Student: What is the target, and where is the site?

Tutor: It is a bacterial TOBE domain-containing protein. The site spans several strands, the neighbouring loops and one side of a helix.

Student: My binder is an antibody Fv, numbered sequentially along each chain.

Target: MAAGPLAETLARLDLPFRLGDDAGAVLDATVGEVDKDWHLVRVDFAGGSLWARDQGLSVGRRVRVRVLARDVSLAEQPGRSSIQNVLRGQVDAIGNDEHPGLALVRVRVGDAMLLARLTKRAVTSLSVTPGQTLWVQVKSVALME

Starting design: VH: EVQLQQSGPELVKPGASVKMSCKASGYYFTFYSIHWVKQKPGQGLEWIGYIGNFIGKAKYNEKFKGKATLTSDKSSSTAYMELSSLTSEDSAVYYCARLHSSSYWGQGTLVTVSA VL: DIVMTQSPATLSVTPGDRVSLSCRASQSLENELHWYRQKSHESPRLLIKYASKLNSGIPSRFSGSGSGSDFTLSINSVEPEDVGVYYCQNVDSDQITFGSGTKLEIK

The predicted pose of the binder on its target:
């Protein structure tokens, strides 16, 4: 099971609803590691791992992780950058955003789905297509109680 | 319910062209690509290419560049494949399909190239 | 360009046998491989997604295993309706590659 019901609902492109600035995925995850030197925590979900700011969490604690579509970039290469959260993904579907210049791209990462909000120009420039492998760059995540 | 309905069989002469269709229903057509697959009698599945329905761009297996042309019409939710300069090697069943995370196939279009 | 090699080319079995079909990719696909069965005069039917996930409506006698470049489709008790040609499919990119196929026959 890749995602919970709420996360799946937020990631669905084929339902008629407005996504707005809150568009994104909510992932069920478990704390797998605490890095006290950098004040980071690794959370493990159905598609891999993400690093978030440590909030005093213990290894083994179950958490919900919100990844907003505006905080997800897609790249052809894993590359080197300040973005620490990089996952290998495969494009699943491409839909319209509310804004005519933007698109929402659903990306499968392991058993989970993420959304990326891109300009239509970026979709064209990267030739974003279902089945395409792209590197999912996650700028920030929010841990939810 | 997702359905891909293909156009009927074609009997054509060598050197001619044929254009077949694949009408999609039951989903948002522009969200997904349509792939085309060739199968000669008694033989395996050979990928021809796809048409990306959001951008409107096609990608081809190198073997089929110059042979197949893939297009689509968003307003009718229909993908098309045109085969040019037909020879007996083009006689086959041609499938359209929506692939990757899911698998939906048309019923196939039989093309017979006969003098 | 990824080459998908299936073996054996033909497999003749008795109903009730446990069988295994092999698919080898020329490079790593991780788990990005599907298995299909095609009966005569029909479109291919998806059996297994992403190497090991049973597709909805497919009998539990079918299972898939493997990762990387070596994949196996298993049928733990073959039924007469399982006759057909089995294909593996690369789904690790927007471009598709099918294996050469394994024909399953009943003796």
């Amino acid at each position: 099971m890749a995602a919970g019901p709420l996360a799946e609902t937020l990631a669905r492109l084929d339902l008629p609803f407005r996504l707005g600035d809150d568009a994104g995925a909510v992932l069920d995850a478990t704390v797998g590691e605490v890095d006290k030197d950098w004040h980071l925590v690794r959370v493990d979900f159905a598609g891999g791992s993400l690093w978030a700011r440590d909030q005093g969490l213990s290894v083994g604690r179950r958490v919900r992780v919100r990844v907003l579509a505006r905080d997800v970039s897609l790249a052809e290469q894993p590359g080197r950058s300040s973005i620490q959260n990089v996952l290998r993904g495969q494009v699943d579907a491409i839909g319209n955003d509310e804004h005519p210049g933007l698109a929402l791209v659903r990306v499968r990462v392991g058993d989970a789905m993420l959304l990326a909000r891109l300009t239509k120009r970026a979709v064209t420039s990267l030739s974003v297509t279902p089945g395409q492998t792209l590197w999912v760059q996650v700028k920030s995540v929010a841990l939810m109680e | 319910e997702v359905q891909l309905q293909q156009s009927g069989p074609e009997l054509v002469k060598p050197g001619a062209s044929v254009k077949m269709s694949c009408k999609a229903s039951g989903y948002y057509f522009t969200f997904y690509s349509i792939h085309w697959v060739k199968q000669k009698p008694g033989q395996g599945l050979e990928w021809i290419g796809y048409i990306g329905n959001f951008i409107g761009k096609a990608k081809y297996n190198e073997k089929f560049k110059g042979k197949a042309t893939l297009t689509s019409d968003k307003s009718s939710s229909t993908a098309y494949m045109e085969l040019s300069s037909l020879t007996s090697e083009d006689s086959a069943v041609y499938y359209c399909a929506r692939l990757h995370s899911s698998s939906y196939w048309g019923q196939g279009t039989l093309v017979t190239v006969s003098a | 360009d990824i080459v998908m090699t299936q073996s054996p080319a033909t497999l003749s079995v008795t109903p009730g046998d446990r069988v295994s079909l092999s698919c080898r990719a020329s490079q790593s696909l991780e788990n990005e491989l599907h298995w299909y069965r095609q009966k005569s005069h029909e479109s291919p039917r998806l059996l297994i997604k992403y190497a090991s996930k049973l597709n909805s409506g497919i009998p539990s006698r079918f299972s898939g295993s493997g990762s990387g470049s070596d994949f196996t489709l298993s049928i733990n008790s073959v039924e007469p309706e399982d006759v057909g040609v089995y294909y593996c499919q690369n789904v690790d990119s927007d471009q598709i590659t099918f294996g050469s196929g394994t024909k399953l026959e009943i003796k």

Tutor: All structures and binding effects here are model predictions, not experimental findings. We compare each mutant with the reference, the best design so far.

Student: Heavy H100, in CDR-H3, rests against target G131. Would H100G strengthen the grip?

Tutor: No, the predicted grip weakens. Glycine makes no steady contact, and light D92 and D94 lose hydrogen bonds to target T133 and G131. A side chain here probably helps seat that region.

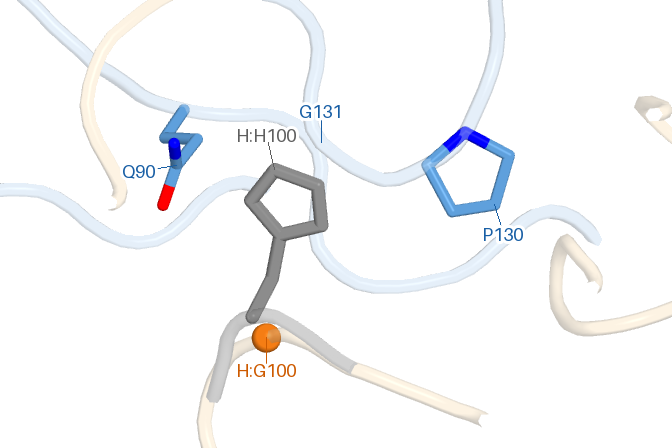
Heavy H100G near target Q90, P130 and G131, with the old side chain gray, the new orange and the target blue. These views use one predicted model apiece and draw its polar contacts as dashes; only those that persist from model to model count as bonds in the text.

Student: In CDR-H1, heavy F31 touches target L13, D14, I94 and G95, bonding backbone to backbone with I94. Heavy Y32 touches target A93 and hydrogen-bonds to R106. How would F31L+Y32W change the interaction?

Tutor: It would weaken it greatly, by prediction. The model cannot place the binder confidently. Tryptophan is bulkier and lacks tyrosine's hydroxyl, but either change could be responsible.

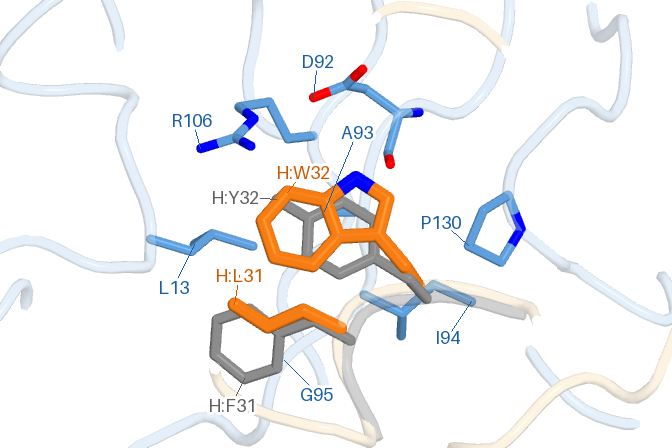
Heavy F31L+Y32W near target L13, A93, I94 and R106.

Student: In CDR-L3, light S93 grazes target Q90, G131 and T133. Light D94 touches target G131 and Q132, with a backbone bond to G131. In which direction does S93Q+D94T push binding?

Tutor: Sharply downward, in the model. The threonine meets target T129 and Q132 without that bond, and the glutamine only brushes G131. The loop may have shifted, though neither change is isolated.

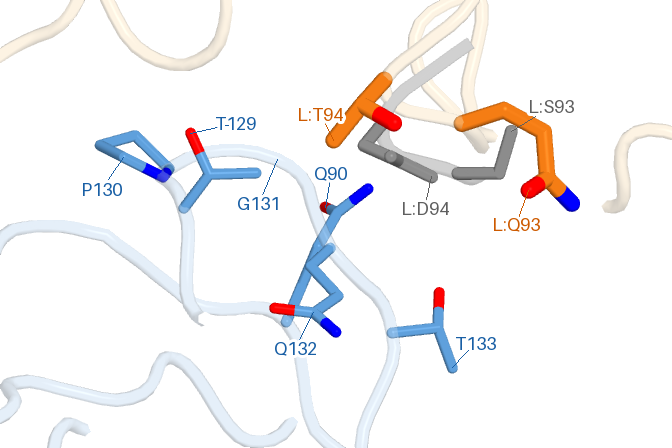
Light S93Q+D94T near target T129, G131 and Q132.

Student: Heavy Y50, in CDR-H2, leans on target T129. Does Y50H undermine what the reference does well?

Tutor: No, predicted binding keeps pace. Histidine still reaches T129, so tyrosine itself seems unnecessary. We keep the reference.

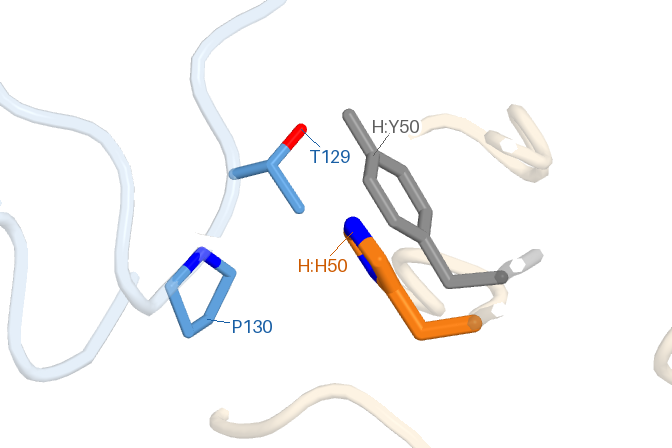
Heavy Y50H beside target T129 and P130.

Student: Light V91 hydrogen-bonds to target Q90 through its backbone. Suppose V91T were present. Would this be a poorer binder?

Tutor: Yes, a poorer one is predicted. That bond survives and others appear, but light D92 and D94 lose their bonds to target T133 and G131. A polar group here may unsettle CDR-L3.

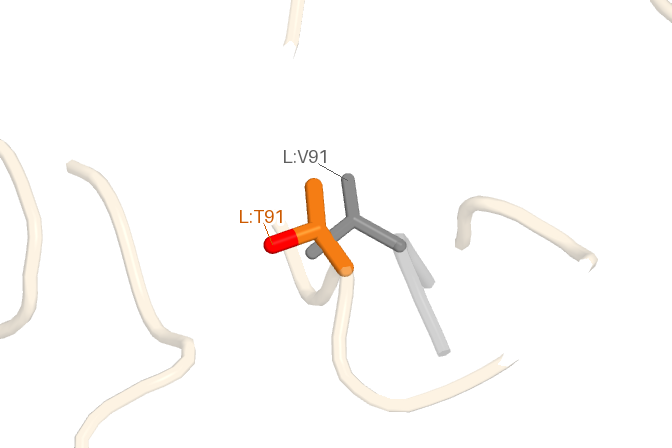
Light V91T, with no target residue close enough to draw.

Student: Light Y50, in CDR-L2, lies against target R108 and hydrogen-bonds to it, while light S93 makes only glancing contacts. Should I expect Y50F+S93T to boost binding?

Tutor: No, expect a steep decline, with no reliable placement of the binder. The lost hydroxyl could matter, as could branching at light 93; the pair cannot separate them.

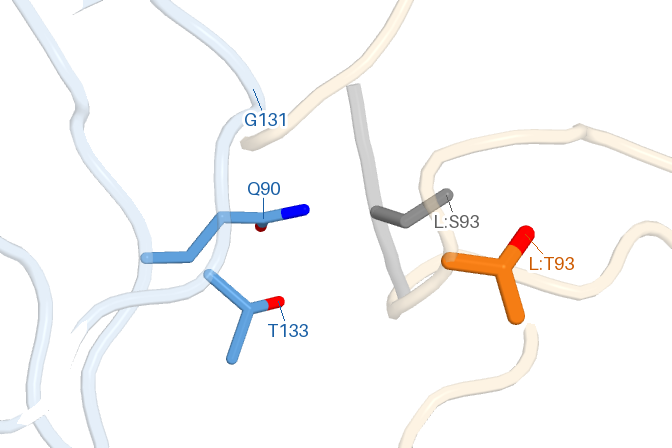
Light S93T near target Q90, G131 and T133.

Student: Light E32, in CDR-L1, forms a salt bridge with target R108. Would E32Y strengthen the grip?

Tutor: Yes, it strengthens predicted binding and becomes the reference. Tyrosine settles against target Q90, while heavy Y28 and F31 gain contacts with target T9 and L6. An exposed salt bridge competes with water, so a ring covering Q90 may be worth more.

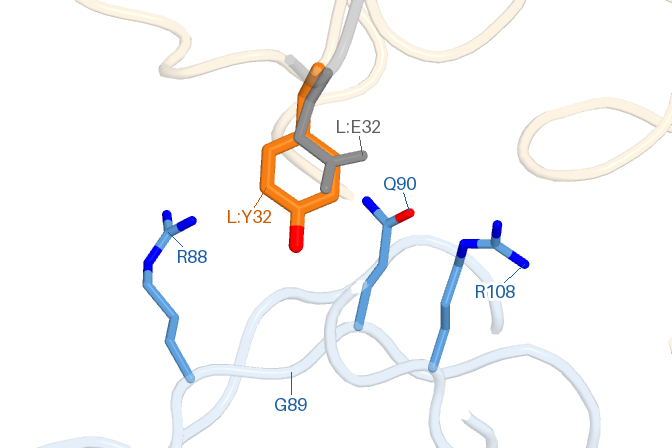
Light E32Y among target R88, G89, Q90 and R108.

Student: Back to heavy Y50, against target T129. How would Y50L change the interaction?

Tutor: It likely wouldn't, according to the model, so the reference stands. Leucine also touches T129, suggesting that this contact needs no aromatic ring.

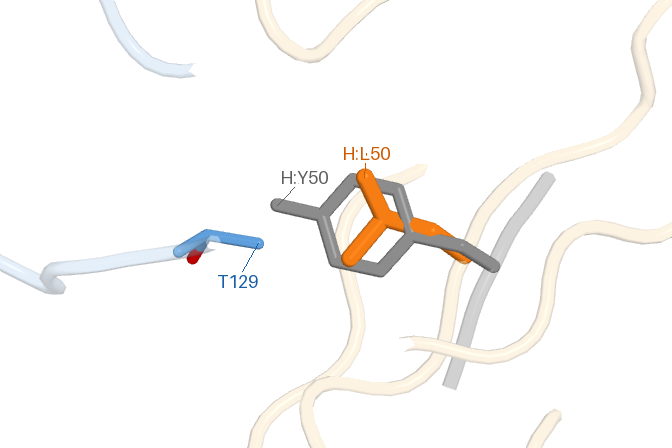
Heavy Y50L beside target T129.

Student: Heavy Y27, in CDR-H1, just skims target M1. In which direction does Y27L push binding?

Tutor: Downward, by prediction. Leucine has no lasting target contact, but so faint a loss hardly explains the result. Perhaps the ring supports the loop's shape.

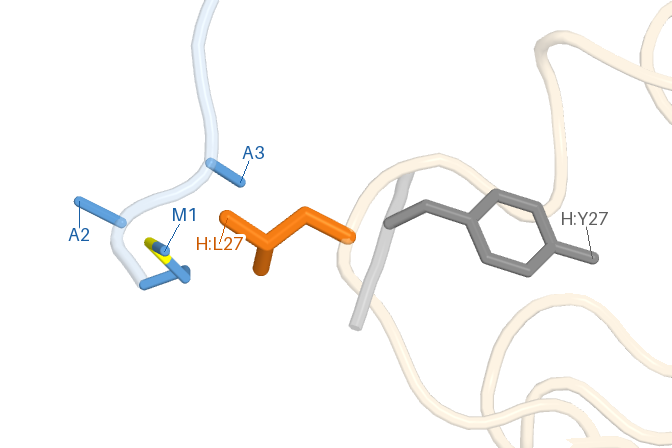
Heavy Y27L near target M1, A2 and A3.

Student: Heavy F31 now touches target L6, T9, L10 and G95 and keeps its backbone bond to I94. Heavy I55, in CDR-H2, touches target V123 and S127. Does F31N+I55L undermine the reference?

Tutor: No, it builds on it, improving predicted binding, and both changes join light E32Y in the reference. Asparagine keeps the backbone bond and nestles against I94, while leucine adds target T124. Leucine may fit the helix better, and the ring looks dispensable, but neither change earns the credit alone.

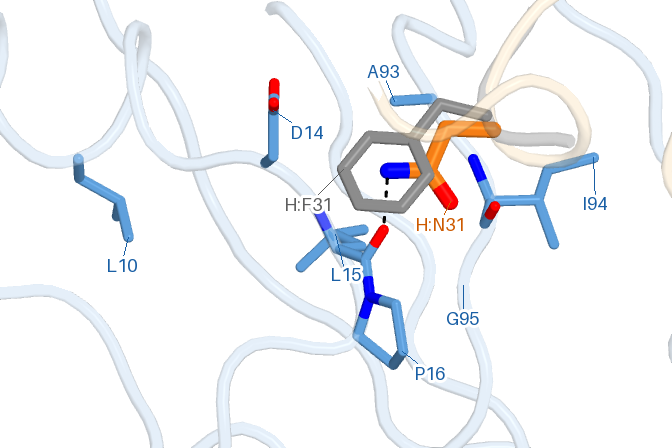
Heavy F31N near target A93, I94 and G95.

Student: Heavy N53, in CDR-H2, has no steady contact, and heavy H100 touches target G131. Suppose N53P+H100Y were present. Would this be a poorer binder?

Tutor: Yes, a poorer one in the model. Proline reaches target I94 and P130, and tyrosine covers P130 and G131. However, heavy F54 and L55 both leave target V123, and L55 also leaves S127. Rigid proline may distort CDR-H2, though it is not tested alone.

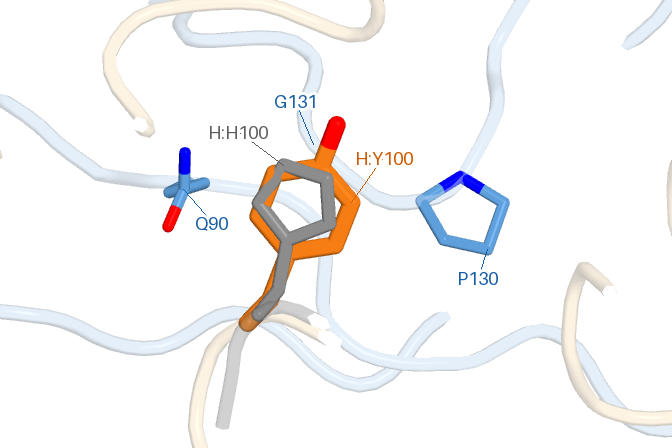
Heavy H100Y near target Q90, P130 and G131.

Student: Heavy H100 still meets target G131, and light Y50 rests on target R108. Should I expect heavy H100W + light Y50Q to boost binding?

Tutor: No, expect a large decline. Tryptophan covers target P130 and G131 and hydrogen-bonds to the P130 backbone, while glutamine touches and bonds to R108. These contacts don't explain the drop; excess bulk or the lost tyrosine ring might.

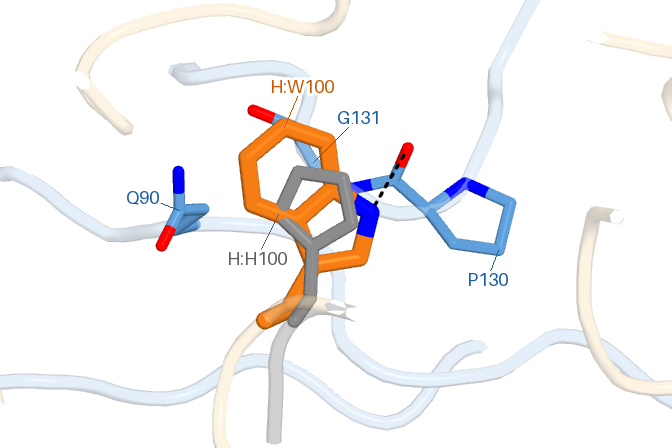
Heavy H100W near target Q90, P130 and G131.

Student: Light D92 forms a salt bridge with target R88, and heavy H100 touches target G131. Would heavy H100Y + light D92L strengthen the grip?

Tutor: No, predicted binding stays roughly level, and the reference remains. Tyrosine again covers target P130 and G131. Leucine gives up the bridge but bonds through its backbone to target T133. Gains and losses may cancel, and tyrosine seems tolerable in this combination.

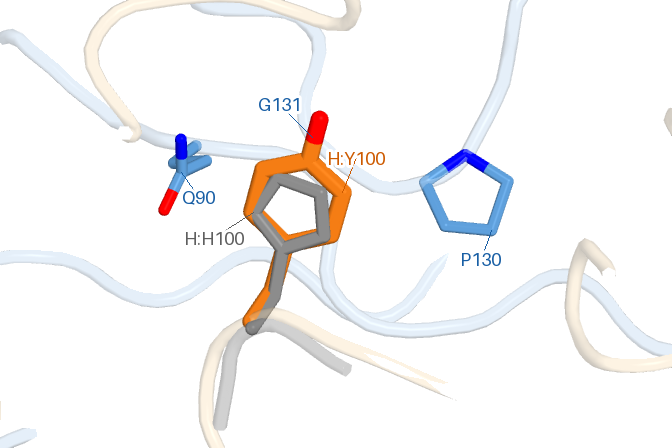
Heavy H100Y beside target Q90, P130 and G131.

Student: Heavy A58, in CDR-H2, makes no steady target contact. How would A58T change the interaction?

Tutor: It likely wouldn't, by prediction. Threonine also stays clear of the target, and a new bond from heavy K57 to target T129 brings no evident benefit.

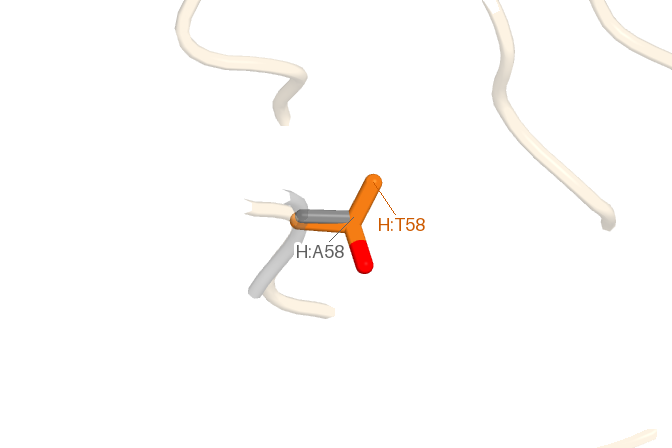
Heavy A58T, with no target residue near enough to show.

Student: Which design is best overall?

Tutor: The one carrying light E32Y and heavy F31N+I55L. It is predicted to bind far better than the start, with a confidently modelled interface.

Final design: VH: EVQLQQSGPELVKPGASVKMSCKASGYYFTNYSIHWVKQKPGQGLEWIGYIGNFLGKAKYNEKFKGKATLTSDKSSSTAYMELSSLTSEDSAVYYCARLHSSSYWGQGTLVTVSA VL: DIVMTQSPATLSVTPGDRVSLSCRASQSLENYLHWYRQKSHESPRLLIKYASKLNSGIPSRFSGSGSGSDFTLSINSVEPEDVGVYYCQNVDSDQITFGSGTKLEIK

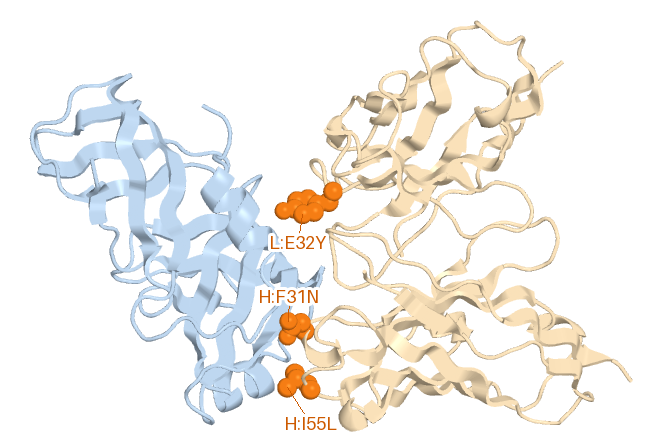
The final complex, with the target pale blue, the binder pale orange and changed side chains as orange spheres.

Student: So what does this target want?

Tutor: The predictions favor backbone hydrogen bonds from heavy 31 to target I94, light 91 to target Q90, and light 94 to target G131. Hydrophobic heavy F54 and L55 cover the patch around target V123. Tyrosines sit at heavy 32, by target A93 and R106, at light 32, on target Q90, and at light 50, on target R108. Light E30 and D92 pair with target R88, light K53 with target D111, and heavy S101 with target D92, though these are not tested singly. Heavy 50 and 58 tolerate the changes tried.

The predictions argue against glycine at heavy 100, leucine at heavy 27 and threonine at light 91. They also suggest caution with heavy Y32 and N53 and light Y50, S93 and D94, although that evidence comes only from paired changes.